Tuning an antibody against an I36 family peptidase inhibitor

The target, a Pilimelia protein of peptidase inhibitor family I36: MKRNWWRGSWVVILGATALTTPTAASGAGRESVRPCPDGALCIYEHANYQGELVTLSTCGVFNLVTFKLSTGKPWNDQASSYLNRRPAGTWSHLYDYDGSGDASKPENWQHLFSSRSDGDDPVEGWNHIHPNDTVDIVHVC

The starting antibody Fv: VH: EVQLQQSGPELVKPGASVKVSCKASGYDFDEGNSYWVKQNHGESLEWIAYILTPYDTTFYNQKFQGKATVTLDKSSSTAFMHLNSLTSEDSAVYYCARSYGHSLFWGQGTLVTVSA VL: QAVVTQESALTTSPGETVTLTCRSSTGDVTNTYQVNWVQEKPDHLFSGLIGVMNKRNPGVPARFSGSLTGDKAVLTITGAQTEDEAIYFCALQAKKTFVFGGGTKLTVL

Backbone model:
Amino acid sequence: MKRNWWRGSWVVILGATALTTPTAASGAGRESVRPCPDGALCIYEHANYQGELVTLSTCGVFNLVTFKLSTGKPWNDQASSYLNRRPAGTWSHLYDYDGSGDASKPENWQHLFSSRSDGDDPVEGWNHIHPNDTVDIVHVC
Amino acid sequence: EVQLQQSGPELVKPGASVKVSCKASGYDFDEGNSYWVKQNHGESLEWIAYILTPYDTTFYNQKFQGKATVTLDKSSSTAFMHLNSLTSEDSAVYYCARSYGHSLFWGQGTLVTVSA
Amino acid sequence: QAVVTQESALTTSPGETVTLTCRSSTGDVTNTYQVNWVQEKPDHLFSGLIGVMNKRNPGVPARFSGSLTGDKAVLTITGAQTEDEAIYFCALQAKKTFVFGGGTKLTVL
Repeated sequence: MKRNWWRGSWVVILGATALTTPTAASGAGRESVRPCPDGALCIYEHANYQGELVTLSTCGVFNLVTFKLSTGKPWNDQASSYLNRRPAGTWSHLYDYDGSGDASKPENWQHLFSSRSDGDDPVEGWNHIHPNDTVDIVHVC
Repeated sequence: EVQLQQSGPELVKPGASVKVSCKASGYDFDEGNSYWVKQNHGESLEWIAYILTPYDTTFYNQKFQGKATVTLDKSSSTAFMHLNSLTSEDSAVYYCARSYGHSLFWGQGTLVTVSA
Repeated sequence: QAVVTQESALTTSPGETVTLTCRSSTGDVTNTYQVNWVQEKPDHLFSGLIGVMNKRNPGVPARFSGSLTGDKAVLTITGAQTEDEAIYFCALQAKKTFVFGGGTKLTVL
């Protein structure tokens, strides 16, 4: 389910963004996973931890429309997998936003799922998010 | 392990109110959502409401607007559902359920019987 | 409001693989809904089986698996057991809504 809701979400959360750099991944090494930095929640463009990623290393509420893929497309509705390397015992909550109402207000969000980090014992993650490409808002902490 | 314990059965007269409780244990109460579900005679299930617990935001099925009110008491890890102005059509088993991570956990149900 | 449809009843035998399906009147399940599967045993005993990530709830036997295929969600029981005789509900969640199917009565003979 893809939505064109990003027009109402212009708030930039500067301290929350680890800017993604484009990586020219060759076809060789198909088993390679883009690294998830220690302490971050990593949201991947493709299933099985492939493609570009957003890294979220601080507490906050992040609207993915404010993040850009290397193509210039917004990140909302692009997430397909995640790895959670946040400090053990911490929670992240992931939401859909369908364009109805004020995007900054939680009463307008649909909770999708939550992830509690166990640190790296083992790393909590989901290799194929369903529904795919629905995550719009992430509350870390 | 996550456990949900609901209050006992209620036998009430038409027009009365009832309050059903759902006590949670074995998980961080503030990190899950609370759901309330009605099981009608003949087994069908209807969603009543849910509470997005981190934000204390409640969503109601429009069918139950004005009939049900759901609340939380975080200090006792207990969710409540209040049903008002009861009629025989409200006779059902009512369940609480709680999401936690990727899983949904259910209470044992509370039978509410409305009889003249 | 979407209508969620399940088979009303299925019969299987111990050791057989059985599939239960869950469809939305809106047609597309895989790209639209979060799906939960719930088992009801006698005396209204509800147990969560498969959560929103197609992950089994803690303690659920490995013979239960969930999958999503285009217009439907599927619960597969690989090697059915006599204790799997129960009613199985799916619930589809989207857009501030949470809708149950009518339930499938599984008989294991």

The site centers on target strands carrying Y82, W91, H93, Y95 and W109 through S114. Beside them lie a short helix, P106 to N108, and loops bearing D98, E124, W126, H130 and P131. Antibody residues take the prefix H: for the heavy chain or L: for the light chain, with sequential numbering along each; unprefixed residues belong to the target.

All structures and effects here come from comparing computed models of the complex, not from measurement. Each mutant is built on and judged against the baseline, the best design up to that point.

Introducing L to N at position H:52, in CDR-H2, lowers the predicted affinity. The leucine rests against Y95 and H111, while the asparagine mutant cannot be placed reliably on the target. A polar amide is probably a poor substitute for a hydrocarbon beside these rings.

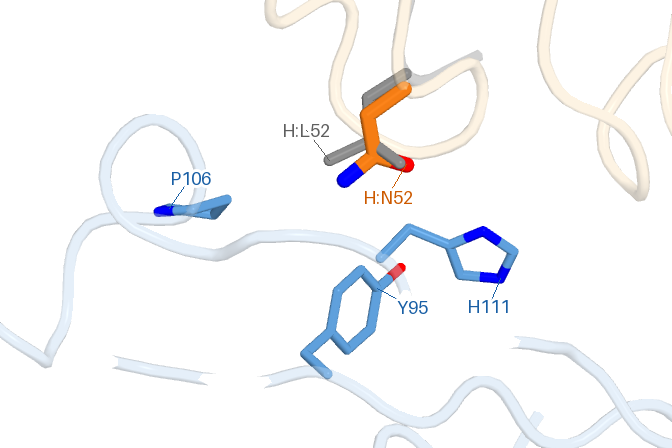
L to N at H:52 near Y95, P106 and H111, with the old side chain gray, the new one orange and target residues blue. Only one of the repeated predictions is pictured each time, with dashes for its possible hydrogen bonds; the discussion ignores those that don't recur across predictions.

Here K to R at position L:55, in CDR-L2, raises predicted binding. Arginine keeps the lysine's salt bridge to E124 and also lies against W126. Its flat, charged guanidinium group suits both an acid and an aromatic ring, which may explain the gain. This mutant becomes the baseline.

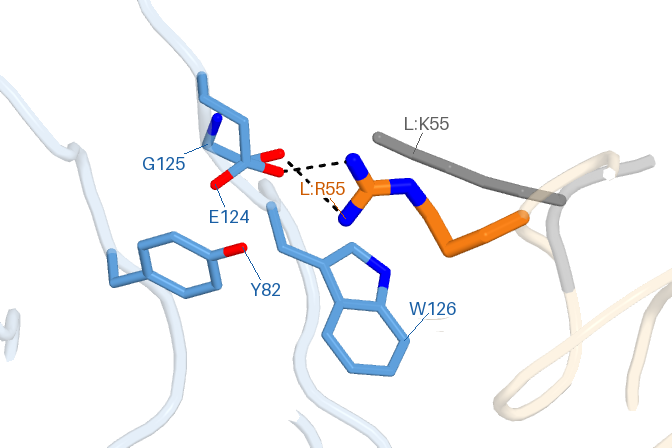
K to R at L:55, with Y82, E124, G125 and W126.

The modelled consequence of K to H at position L:95, in CDR-L3, is greatly weakened binding. The lysine forms a salt bridge with D98, and its backbone hydrogen-bonds to Q110. Histidine is shorter and mostly uncharged, so it may not serve D98, though the mutant's placement is too uncertain to tell.

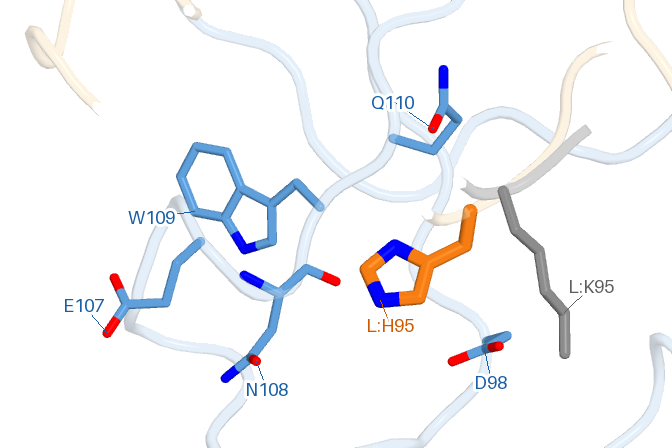
K to H at L:95, with D98 and E107 through Q110.

It seems from the prediction that a mutant pairing D to I at position H:28 with G to F at position H:101 binds far less strongly than the baseline. The aspartate, in CDR-H1, hydrogen-bonds to W91, and the glycine, in CDR-H3, makes a backbone-to-backbone hydrogen bond with S114. No dependable arrangement emerges for the mutant, and neither swap can be singled out.

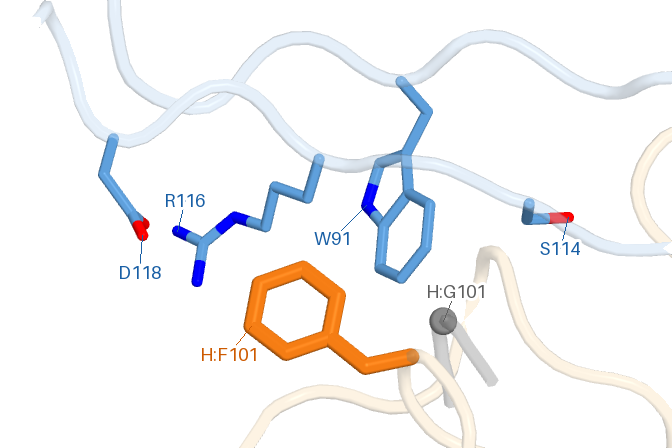
G to F at H:101, with W91, S114, R116 and D118.

Swapping P to I at position H:54, in CDR-H2, makes predicted binding stronger. Both residues sit against H93, and the mutant even loses the L:K95 links to D98 and Q110, so the contacts do not explain the gain. Isoleucine may fit the ring better or relax the loop. The swap joins the baseline.

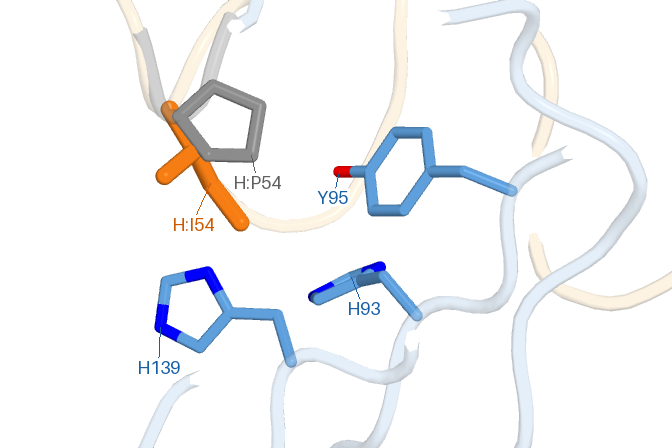
P to I at H:54, with H93, Y95 and H139.

Introducing L to I at position H:52 together with Q to A at position L:34 lowers the expected affinity. Isoleucine only grazes Y95, where leucine sat snugly. In CDR-L1, the glutamine hydrogen-bonds to the L112 backbone and presses against L112 and P131, whereas alanine just brushes P131. Either loss could be responsible.

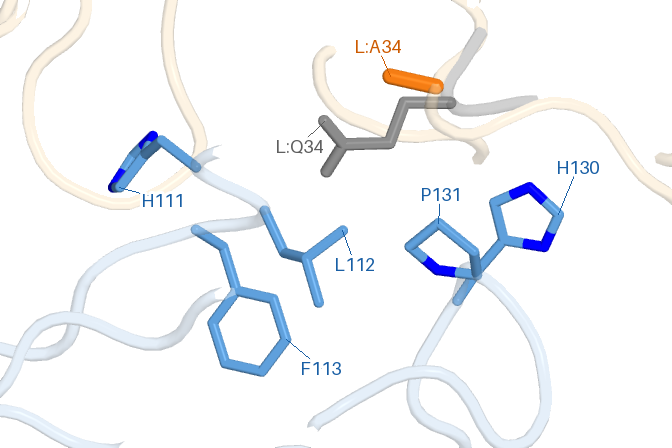
Q to A at L:34, with H111, L112, F113, H130 and P131.

Here G to V at position H:101 lowers computed binding. Valine gains contact with W91, but the backbone bond to S114 disappears, as does the packing of H:E31 against H93. A side chain here may keep the loop from lying close to the target strand.

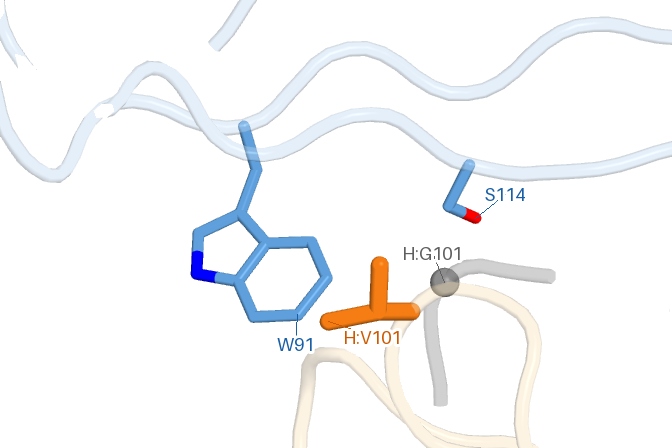
G to V at H:101, with W91 and S114.

The predicted consequence of Y to D at position H:50, in CDR-H2, is weakened binding. The tyrosine only skims H111, and aspartate makes no lasting contact. Elsewhere, L:K95 gains links to D98 and N108, but H:H102 stops packing against Y82 and W126. The ring may help by supporting the surrounding loops.

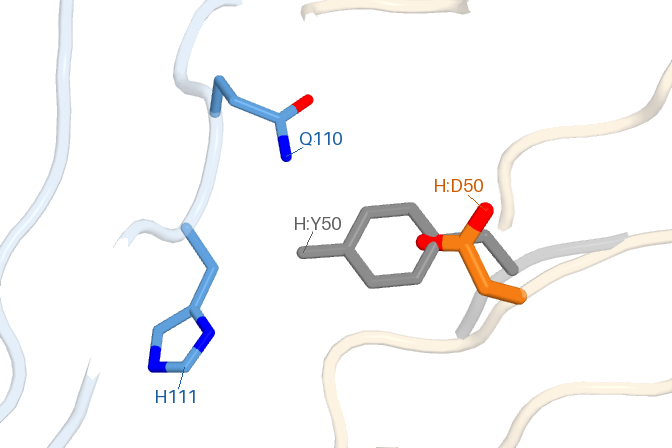
Y to D at H:50, with Q110 and H111.

The mutant with R to F at position L:55 seems, in the model, to bind less strongly than the baseline. Phenylalanine still meets W126 but cannot form the salt bridge to E124. Together with the lysine result, this suggests that the position rewards charge and ring contact in combination.

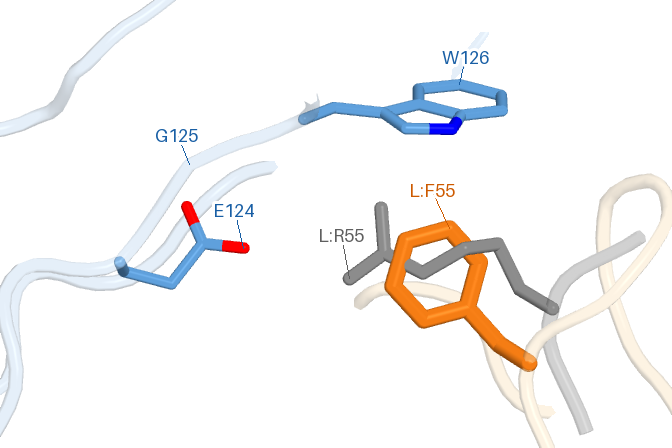
R to F at L:55, with E124, G125 and W126.

Combining V to Y at position L:29 with M to N at position L:53 makes little difference to predicted binding. Tyrosine just reaches P131, where valine had no regular partner. Asparagine trades methionine's packing against H130 for contacts with F113, W126 and I129, plus hydrogen bonds to W126 and the H130 backbone. More contacts need not mean a better design, and the baseline stands.

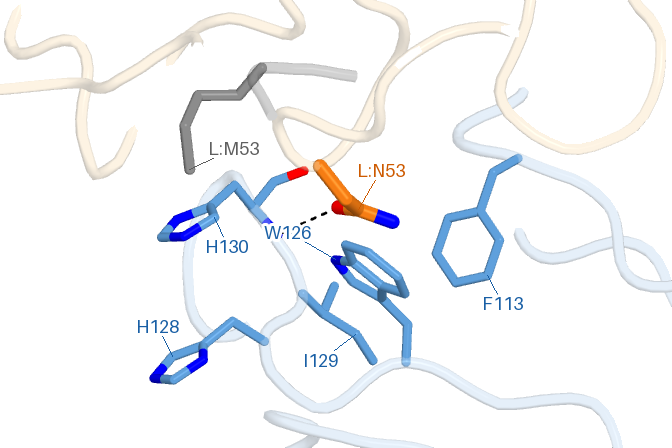
M to N at L:53, with the old binder overlaid on the new pose and F113, W126, H128, I129 and H130 drawn.

Introducing Y to W at position L:33, in CDR-L1, leaves the computed affinity about level. Either ring makes only glancing contact with P131, so the extra bulk seems to find little use. Changes elsewhere, including a salt bridge from H:D28 to R116, bring no net gain, and the swap is not kept.

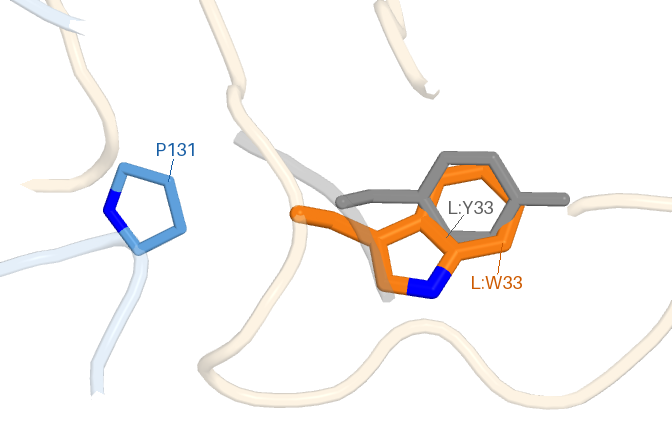
Y to W at L:33, beside P131.

Here Y to D at position H:100, in CDR-H3, lowers modelled binding. Tyrosine leans on W91, which aspartate hardly reaches, and H:H102 loses both its hydrogen bond and its packing with Y82. A small charged group probably cannot replace a broad ring against tryptophan.

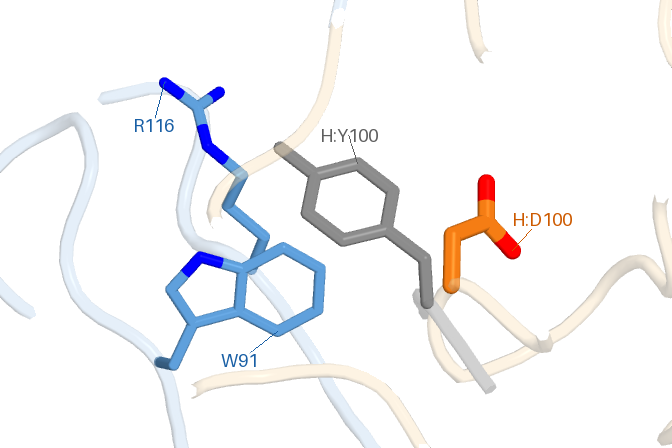
Y to D at H:100, with W91 and R116.

The expected consequence of G to Y at position H:101 is much weaker binding. Tyrosine touches W91, S115, R116 and E124 and hydrogen-bonds to the last. Yet the S114 backbone bond is gone, as with valine, and H:H102 parts from Y82. The new contacts apparently cannot repay that disruption.

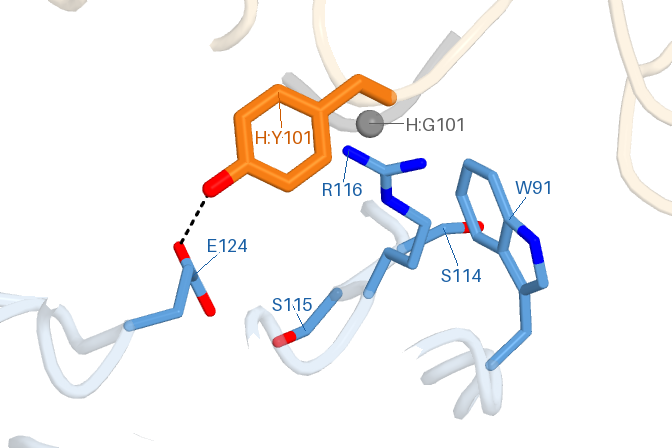
G to Y at H:101, with W91, S114, S115, R116 and E124.

It seems that the mutant with G to D at position H:101 also binds far less strongly than the baseline, as modelled. Aspartate meets W91 and forms a salt bridge with R116, but the S114 bond is again lost, along with the H:D28 bond to W91 and packing around H93. Branched, aromatic and acidic replacements all fall short, suggesting that glycine's smallness or flexibility is what counts.

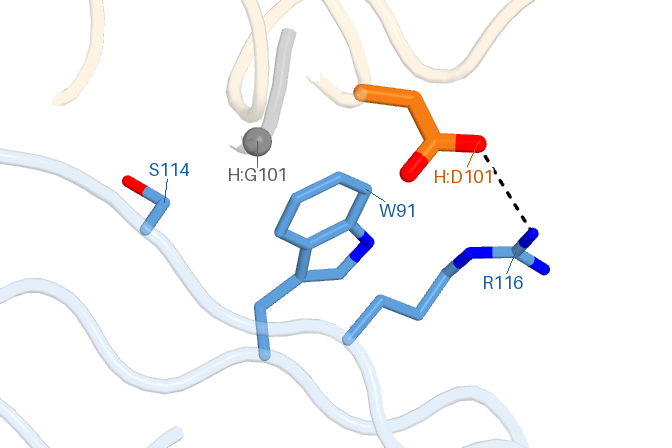
G to D at H:101, with W91, S114 and R116.

Pairing Y to F at position H:100 with Y to W at position L:33 makes predicted binding much the same. Phenylalanine holds the W91 contact, and tryptophan again only grazes P131. Since the light-chain swap was neutral alone, H:100 probably needs its ring more than its hydroxyl. Neither swap is carried forward.

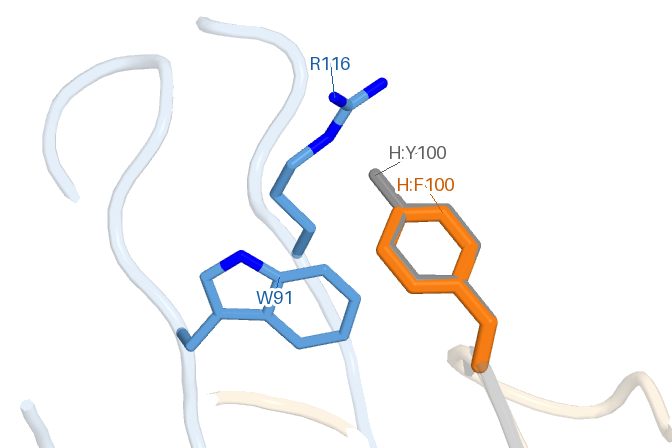
Y to F at H:100, with W91 and R116.

Introducing N to D at position H:33 with L to M at position H:52 raises the predicted affinity. Aspartate, in CDR-H1, keeps the hydrogen bond to H111, and methionine keeps the contact with Y95, while L:K95 regains its links to D98 and Q110. A carboxylate may partner histidine better, and flexible methionine may settle better against tyrosine, but their contributions cannot be separated. Both enter the baseline.

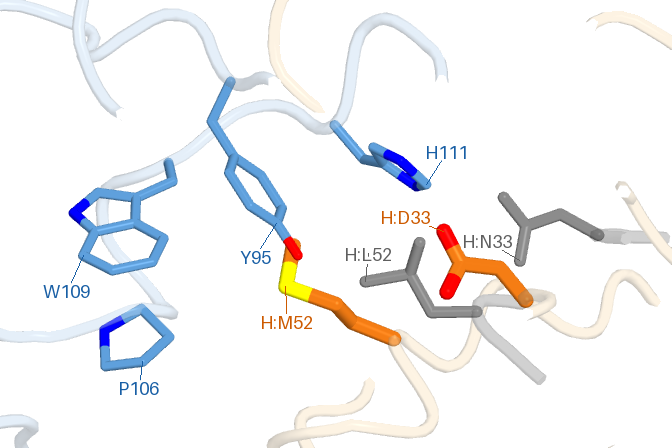
L to M at H:52 and N to D at H:33, with Y95, P106, W109 and H111.

That mutant is the best design overall, predicted to bind far more strongly than the start, with a confidently modelled interface. It carries arginine at L:55, isoleucine at H:54, aspartate at H:33 and methionine at H:52.

Its sequence: VH: EVQLQQSGPELVKPGASVKVSCKASGYDFDEGDSYWVKQNHGESLEWIAYIMTIYDTTFYNQKFQGKATVTLDKSSSTAFMHLNSLTSEDSAVYYCARSYGHSLFWGQGTLVTVSA VL: QAVVTQESALTTSPGETVTLTCRSSTGDVTNTYQVNWVQEKPDHLFSGLIGVMNRRNPGVPARFSGSLTGDKAVLTITGAQTEDEAIYFCALQAKKTFVFGGGTKLTVL

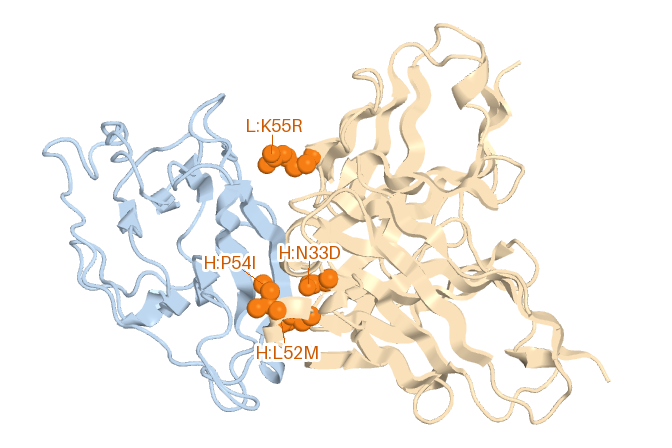
The whole final complex, with the target pale blue, the binder pale orange and side chains that differ from the start as orange spheres.

For this target, the predictions favor glycine at H:101, bonded by its backbone to S114, and an aromatic ring at H:100 against W91. They favor nonpolar side chains in CDR-H2, with isoleucine at H:54 against H93 and methionine or leucine at H:52 against Y95, and they prefer tyrosine to aspartate at H:50. The best-scoring combination pairs that methionine with aspartate at H:33, bonded to H111. On the light chain, they favor arginine at L:55 to engage both E124 and W126, lysine at L:95 near D98 and, less certainly, glutamine at L:34 against L112. H:E31, H:Y55, H:H102 and L:K96 also carry the modelled interface, although they are never varied.

The predictions disfavor any side chain tried at H:101, small polar replacements at H:52 or H:100, and giving up the positive charge at L:55 or L:95. Larger rings near P131 bring no predicted benefit, and new contacts are a poor trade when they cost the backbone bond to S114.